Interviewer: The target is a plasmid stabilization system protein from Pasteurellaceae: MVPEMPPKKYVVSPQAHTNLENIFLNVAFYTCSYQSSEKLFDELFGTFELLALFPTMGIKGNLNGTREFYKRGYRIVYEVQDEYVIILAVLHCKQNIHKE

The starting design is a 74-residue minibinder: EEEKSRQLIRLMFKVVFLDEDIEDEEIREEQEKNALRALAEQLPEYAEEFEKLEERLAENPEEVRELLREVAAQ

Backbone model:
Amino acid sequence: MVPEMPPKKYVVSPQAHTNLENIFLNVAFYTCSYQSSEKLFDELFGTFELLALFPTMGIKGNLNGTREFYKRGYRIVYEVQDEYVIILAVLHCKQNIHKE
Amino acid sequence: EEEKSRQLIRLMFKVVFLDEDIEDEEIREEQEKNALRALAEQLPEYAEEFEKLEERLAENPEEVRELLREVAAQ
């Protein structure tokens, strides 16, 4: 058995980076609090670290080879590589409030 | 070593089982099941315990969440 758990890494794609920037600004705007955005980021990035250690904890995604993990109303789309996890997108799940 | 494994287990429980903001119960349960399976795969010395938790989760998710909340708080 593996006696040690070697560290695994994650990387954030350009699209996910843009998603995260928008999430930060939107949360700060609607809550009037940068602290709220910082707390959310701490939780999201902590989740990325855990996904890197346990890549199979997410759900299979719509695209072949992708997985998804839901955290705090966000859908984290990621892909598993041999030595790292790529965070492909971070999307808001509040689609249930879309009314026309 | 063993303490590091216990700390990792507590972290997984905190991140996965204590997230009450997930609206879709089926998604929440699937992620919880996947987390237990992932732990069992990487920490085989605890695999039997995680397998039993998975069976209990299928029967009563709220009971497991309450139990693991206590474990995560230590």
């Amino acid at each position: 058995m593996v006696p040690e758990m070697p560290p695994k890494k994650y990387v954030v794609s350009p699209q996910a980076h843009t998603n995260l920037e928008n999430i930060f600004l939107n949360v700060a705007f609607y809550t009037c609090s940068y602290q709220s955005s910082e707390k959310l980021f701490d939780e999201l990035f902590g989740t990325f670290e855990l996904l890197a250690l346990f890549p199979t904890m997410g759900i299979k995604g719509n695209l072949n080879g992708t997985r998804e993990f839901y955290k705090r109303g966000y859908r984290i789309v990621y892909e598993v590589q041999d030595e790292y996890v790529i965070i492909l997108a971070v999307l808001h799940c509040k689609q249930n409030i879309h009314k026309e | 070593e063993e303490e590091k494994s216990r700390q990792l287990i507590r972290l997984m429980f905190k991140v996965v089982f204590l997230d009450e903001d997930i609206e879709d119960e089926e998604i929440r349960e699937e992620q919880e099941k996947n987390a237990l399976r992932a732990l069992a795969e990487q920490l085989p010395e605890y695999a039997e315990e995680f397998e039993k938790l998975e069976e209990r989760l299928a029967e009563n998710p709220e009971e497991v969440r309450e139990l693991l909340r206590e474990v995560a708080a230590q």

Where do they meet?

Designer: Binder helices 1 and 2 cover the target's hydrophobic L50, F54, M57, I59, F69 and Y70, while the loop between them offers acidic side chains to target K71 and R72. All structures and outcomes here are computed predictions, untested by experiment. Each step swaps binder residues in the template, the best design so far.

Interviewer: What happens with L11R and E51R? L11, in helix 1, rests on target L50, while E51, in helix 3, has no stable target contact.

Designer: The pair is predicted to improve binding and enters the template. R11 forms a salt bridge with target E49, and R51 makes no lasting contact. Charge pairing is the likely benefit, though neither swap is isolated.

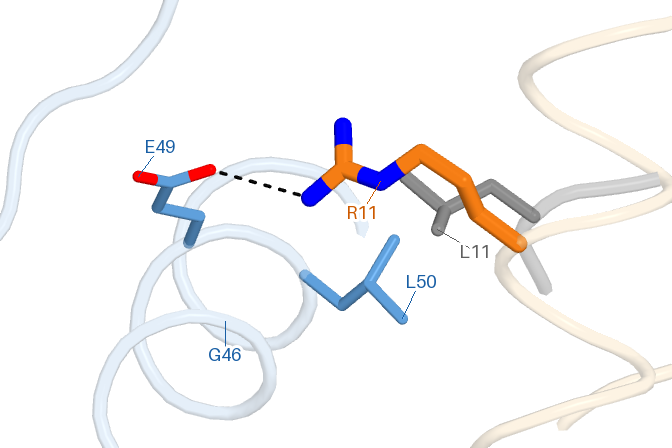
L11R beside target G46, E49 and L50, with the old side chain gray, the new one orange and target residues blue. Here and below, any dashes link polar atoms that lie close in one sampled model; the text counts only contacts that most of the models share.

Interviewer: In helix 2, I27 lies against target I59 and Y70. What about I27E?

Designer: That is a predicted loss. E27 keeps both neighbors and hydrogen-bonds to Y70, but this probably cannot repay the cost of drawing a charge out of water.

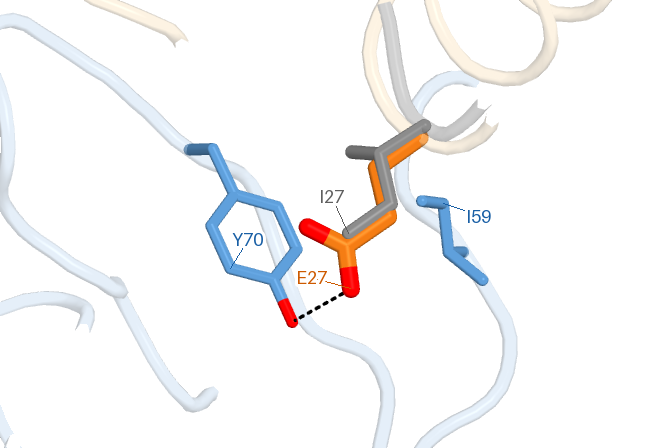
I27E with target I59 and Y70.

Interviewer: And V15N, I22V and A35L? V15, in helix 1, touches target T47, L50 and F69 and has a backbone hydrogen bond to K71. Loop residue I22 meets target Y70, and A35, in helix 2, grazes target M57.

Designer: Together they are computed to be strongly unfavorable. N15 loses target T47 and F69, while the other listed contacts persist. Reduced packing may contribute, but the blame cannot be divided.

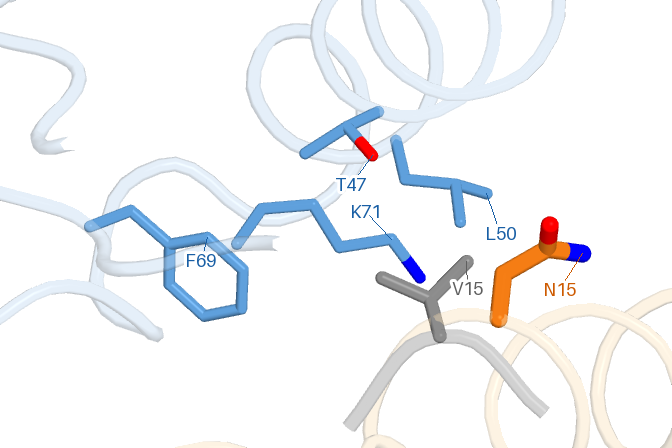
V15N with target T47, L50, F69 and K71.

Interviewer: How about M12L, A38E and Q42R? All three original residues touch target F54. M12, in helix 1, also meets target M57, and Q42, near A38 in helix 2, bonds to the backbone of target L53.

Designer: This design is predicted to bind more weakly. Those contacts survive and E38 adds hydrogen bonds to target T56, but binder Q31 loses target I59. Two new charges may sit poorly around the phenylalanine ring.

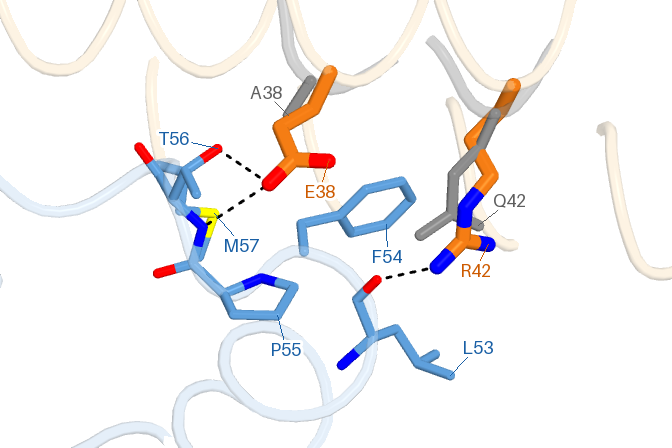
A38E and Q42R with target L53 through M57.

Interviewer: K4, in helix 1, has no consistent target partner. Does K4E matter?

Designer: It is predicted to be harmless but no improvement, so the template keeps K4. The glutamate finds no partner either, which probably explains the indifference.

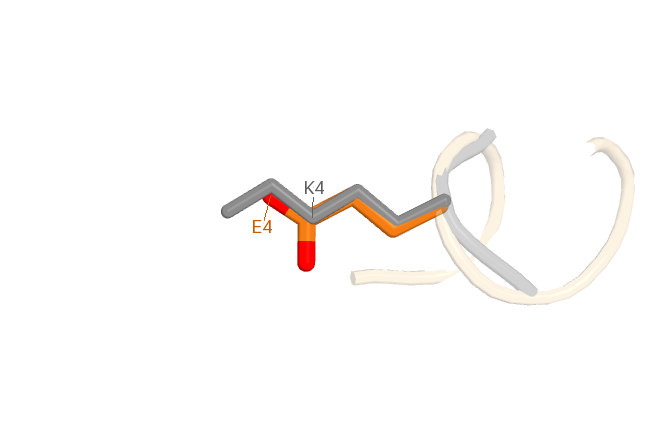
K4E, with no target residue near enough to draw.

Interviewer: What does V15N do alone, replacing the valine against target T47, L50 and F69?

Designer: It is predicted to impair binding. N15 gains a hydrogen bond to target T47 but loses F69. In this template, the polar bond apparently falls short of replacing that hydrophobic contact.

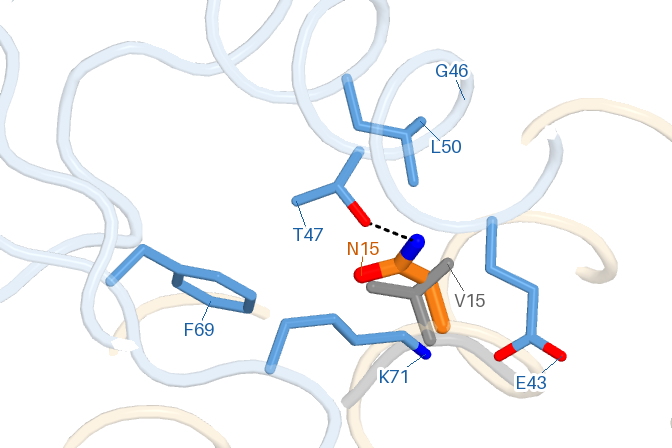
V15N amid target residues including T47, L50, F69 and K71.

Interviewer: Take L8F, D19E and L39D. The leucines, from helices 1 and 2, touch target F54. Loop residue D19 pairs with target K71 and bonds to the backbone of target R72.

Designer: The predicted loss is large. The binder cannot be placed reliably, so there are no new contacts to interpret. Putting aspartate's charge beside target F54 is one plausible cause.

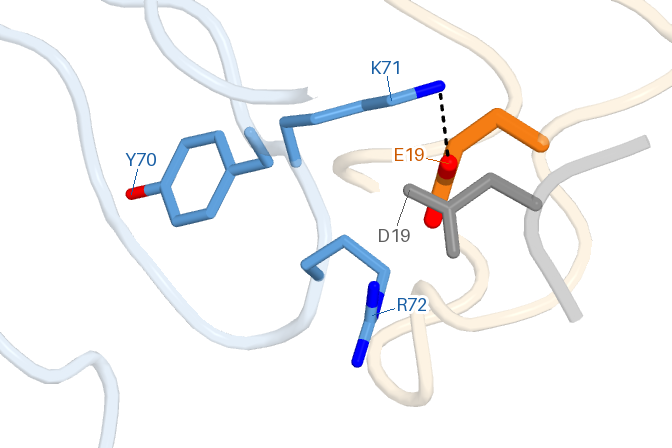
D19E with target Y70, K71 and R72.

Interviewer: What if L8A shortens that helix 1 leucine on target F54?

Designer: The swap is computed to be unfavorable. A8 still reaches the ring, but binder V15 loses target T47. Leucine's bulk may help seat the helix.

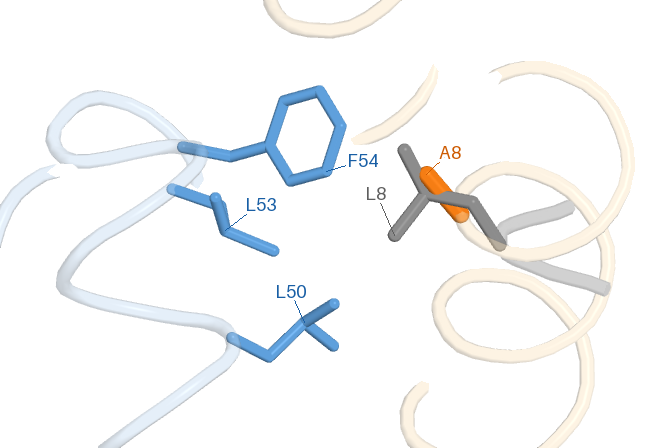
L8A with target L50, L53 and F54.

Interviewer: Q31, in helix 2, touches target I59, F69 and Y70 and hydrogen-bonds to that tyrosine's backbone. How does Q31K fare?

Designer: It is predicted to be very harmful. K31 retains the bond and target F69 but loses the other packing, and binder I27 also leaves target I59. Binder A38 and E41 gain contacts with target M57 and T56, respectively, suggesting that the helix shifts to accommodate a poorly tolerated charge.

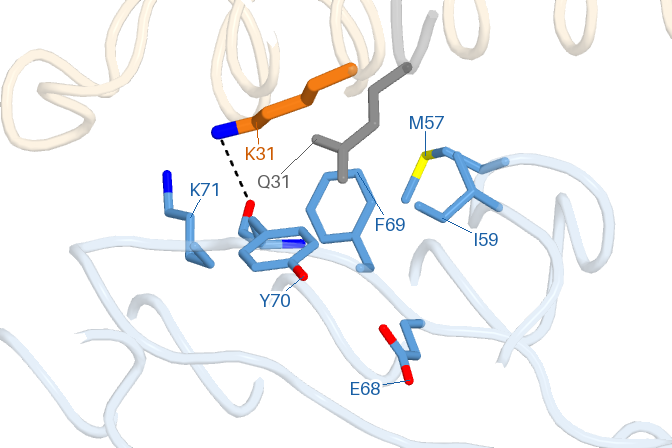
Q31K amid target residues including I59, F69 and Y70.

Interviewer: Suppose V15N comes with L43F and L68A. V15 still touches target T47, L50 and F69. Neither L43, in a loop, nor L68, in helix 4, holds a target contact.

Designer: This combination is predicted to bind more tightly and becomes the template. N15 bonds to target T47, F43 settles against target F54, and binder L8 gains target L53. Since V15N alone is unfavorable, the benefit seems to need one or both companions. The meeting of aromatic rings is an attractive explanation, but L68A may contribute.

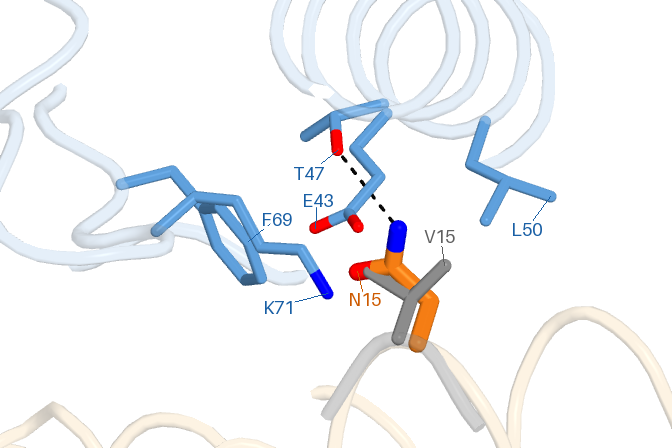
V15N with target E43, T47, L50, F69 and K71.

Interviewer: From there, what about N15D, D21E and I22M? N15 contacts target T47, L50 and K71. In the loop, D21 forms a salt bridge with target R72, and I22 touches target Y70.

Designer: The step is a predicted loss. Those contacts all remain, and D15 even adds a salt bridge to target K71, so the contacts do not explain it.

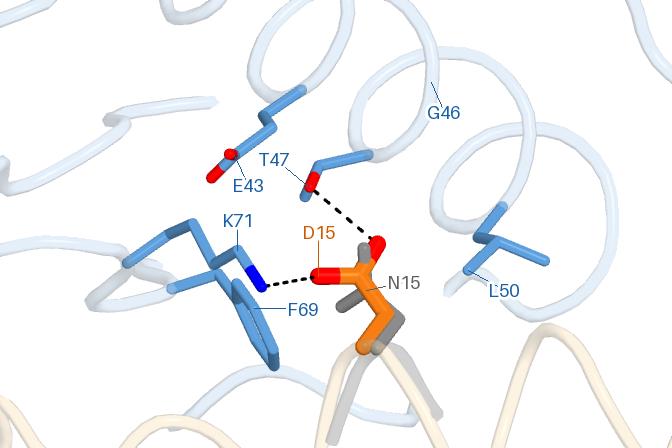
N15D amid target residues including T47, L50 and K71.

Interviewer: And L8I, D21S and A35R? L8 lies on target L53 and F54, D21 pairs with target R72, and A35 just brushes target M57.

Designer: They are predicted to impair binding severely, and no dependable bound arrangement emerges. Serine cannot keep the salt bridge, and arginine may crowd alanine's space, but both explanations are conjecture.

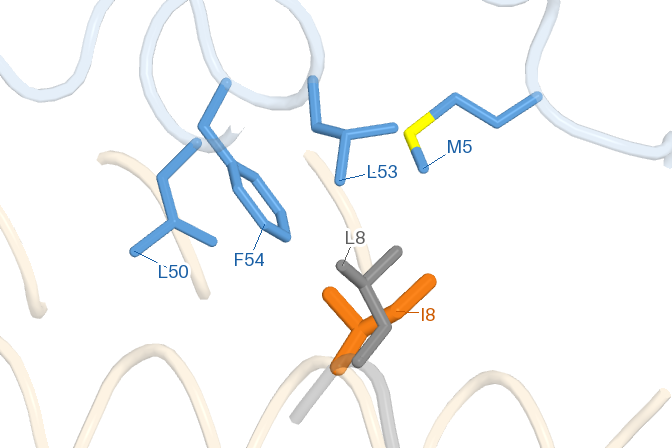
L8I with target M5, L50, L53 and F54.

Interviewer: Along helix 2, E30 touches target I59, and A38 touches target F54. What do E30K and A38Y do?

Designer: The pair is computed to be highly unfavorable. Both keep their partners, and Y38 adds target T56. Although new hydrogen bonds appear elsewhere, binder I27, N34 and L39 lose their packing against target I59, M57 and F54, respectively. The bulky tyrosine may displace the helix, though the charge reversal could also matter.

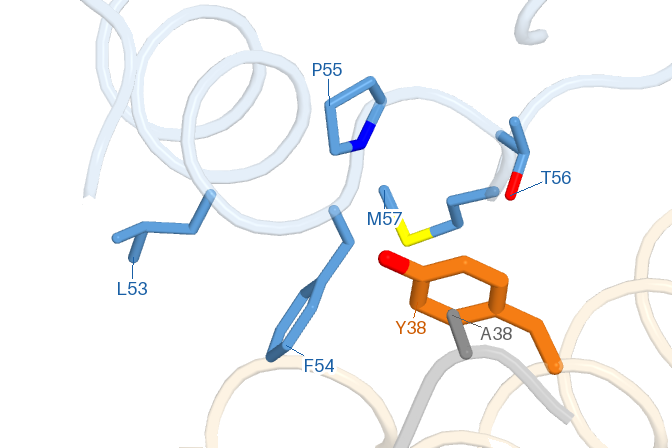
A38Y with target L53 through M57.

Interviewer: Consider D19Q, Q31W and N34S. D19 contacts target K71 and R72, and Q31 meets target I59, F69 and Y70. N34, in helix 2, touches target M57 and bonds to the backbone of target G58.

Designer: Predicted binding is far weaker, with the binder's position too uncertain to assign contacts. Tryptophan may not fit glutamine's space, and serine may be too short for asparagine's bond.

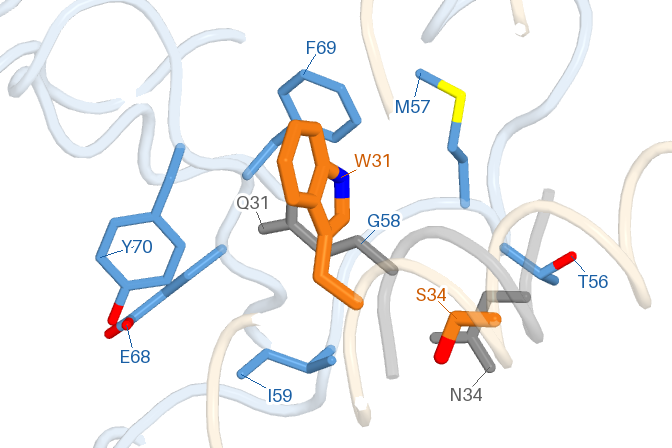
Q31W and N34S amid target residues including M57, G58, I59, F69 and Y70.

Interviewer: The binder's N-terminal E1 only skims target E4. What comes of E1S?

Designer: It is predicted to be helpful and joins the template. S1 has no persistent target contact. Relief of repulsion between glutamates is possible, but the contacts offer little evidence.

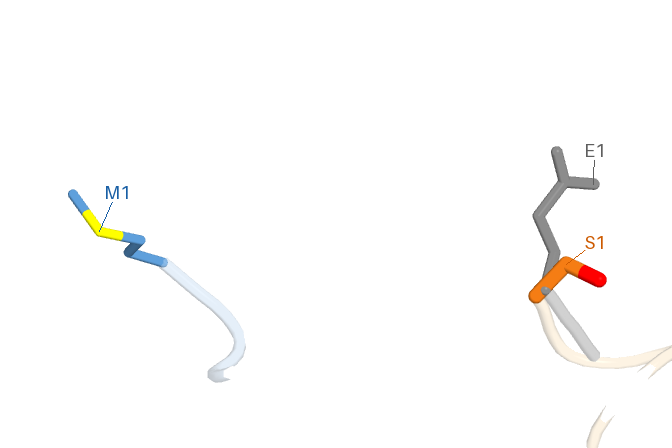
E1S with target M1.

Interviewer: What about I27W, enlarging the isoleucine against target I59 and Y70?

Designer: That swap is predicted to be harmful. W27 touches the same two residues. With glutamate also unfavorable, this spot seems to prefer a compact hydrophobic side chain.

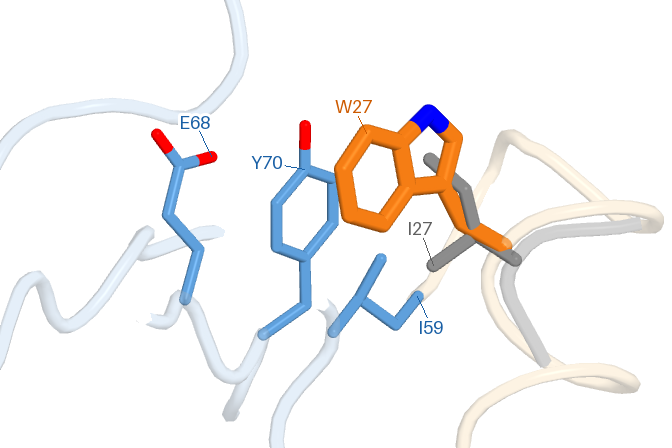
I27W with target I59, E68 and Y70.

Interviewer: And R11L, I27D and N34G? R11 pairs with target E49, touches L50 and bonds to the backbone of G46. I27 meets target I59 and Y70, and N34 meets target M57 and G58.

Designer: They bring a large predicted loss. L11 and G34 make only glancing contacts, D27 loses target I59, and binder L8 leaves target L53 and F54. Removing polar anchors while charging a hydrophobic position probably loosens both helices' hold.

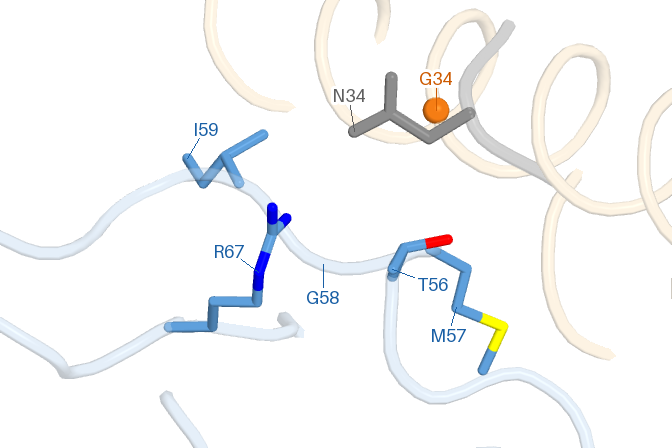
N34G with target T56 through I59 and R67.

Interviewer: Which design is best overall?

Designer: The template carrying E1S, L11R, V15N, L43F, E51R and L68A is computed to be far more favorable than the start, with a confidently predicted interface: SEEKSRQLIRRMFKNVFLDEDIEDEEIREEQEKNALRALAEQFPEYAEEFRKLEERLAENPEEVRELAREVAAQ

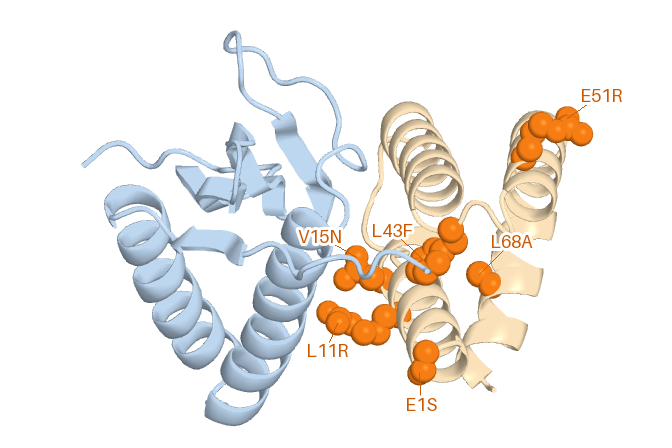
The final complex, with the target pale blue, the binder pale orange and side chains changed from the start as orange spheres.

Interviewer: What does this target want from a binder?

Designer: The predictions favor hydrophobic cover around target F54, supplied by binder L8, M12, a small A38, L39 and F43. They also favor compact, nonpolar I27 against target I59 and Y70, and neutral amides at binder 31 and 34 bonding to the target backbone. Around these, binder R11, D21 and E23 pair with target E49, R72 and K94, respectively, while binder N15 and D19 hold target K71. The evidence is most direct for binder 8, 27 and 31, where single swaps isolate the effect. F43 and R11 arrive in groups, and N15 is favored only alongside L43F and L68A.

The predictions argue against shrinking binder 8 to alanine, putting glutamate or tryptophan at 27, or placing lysine at 31, and less certainly against charge or extra bulk at 38 and charge at 39. Here, preserving the packing generally looks more valuable than adding a hydrogen bond or salt bridge.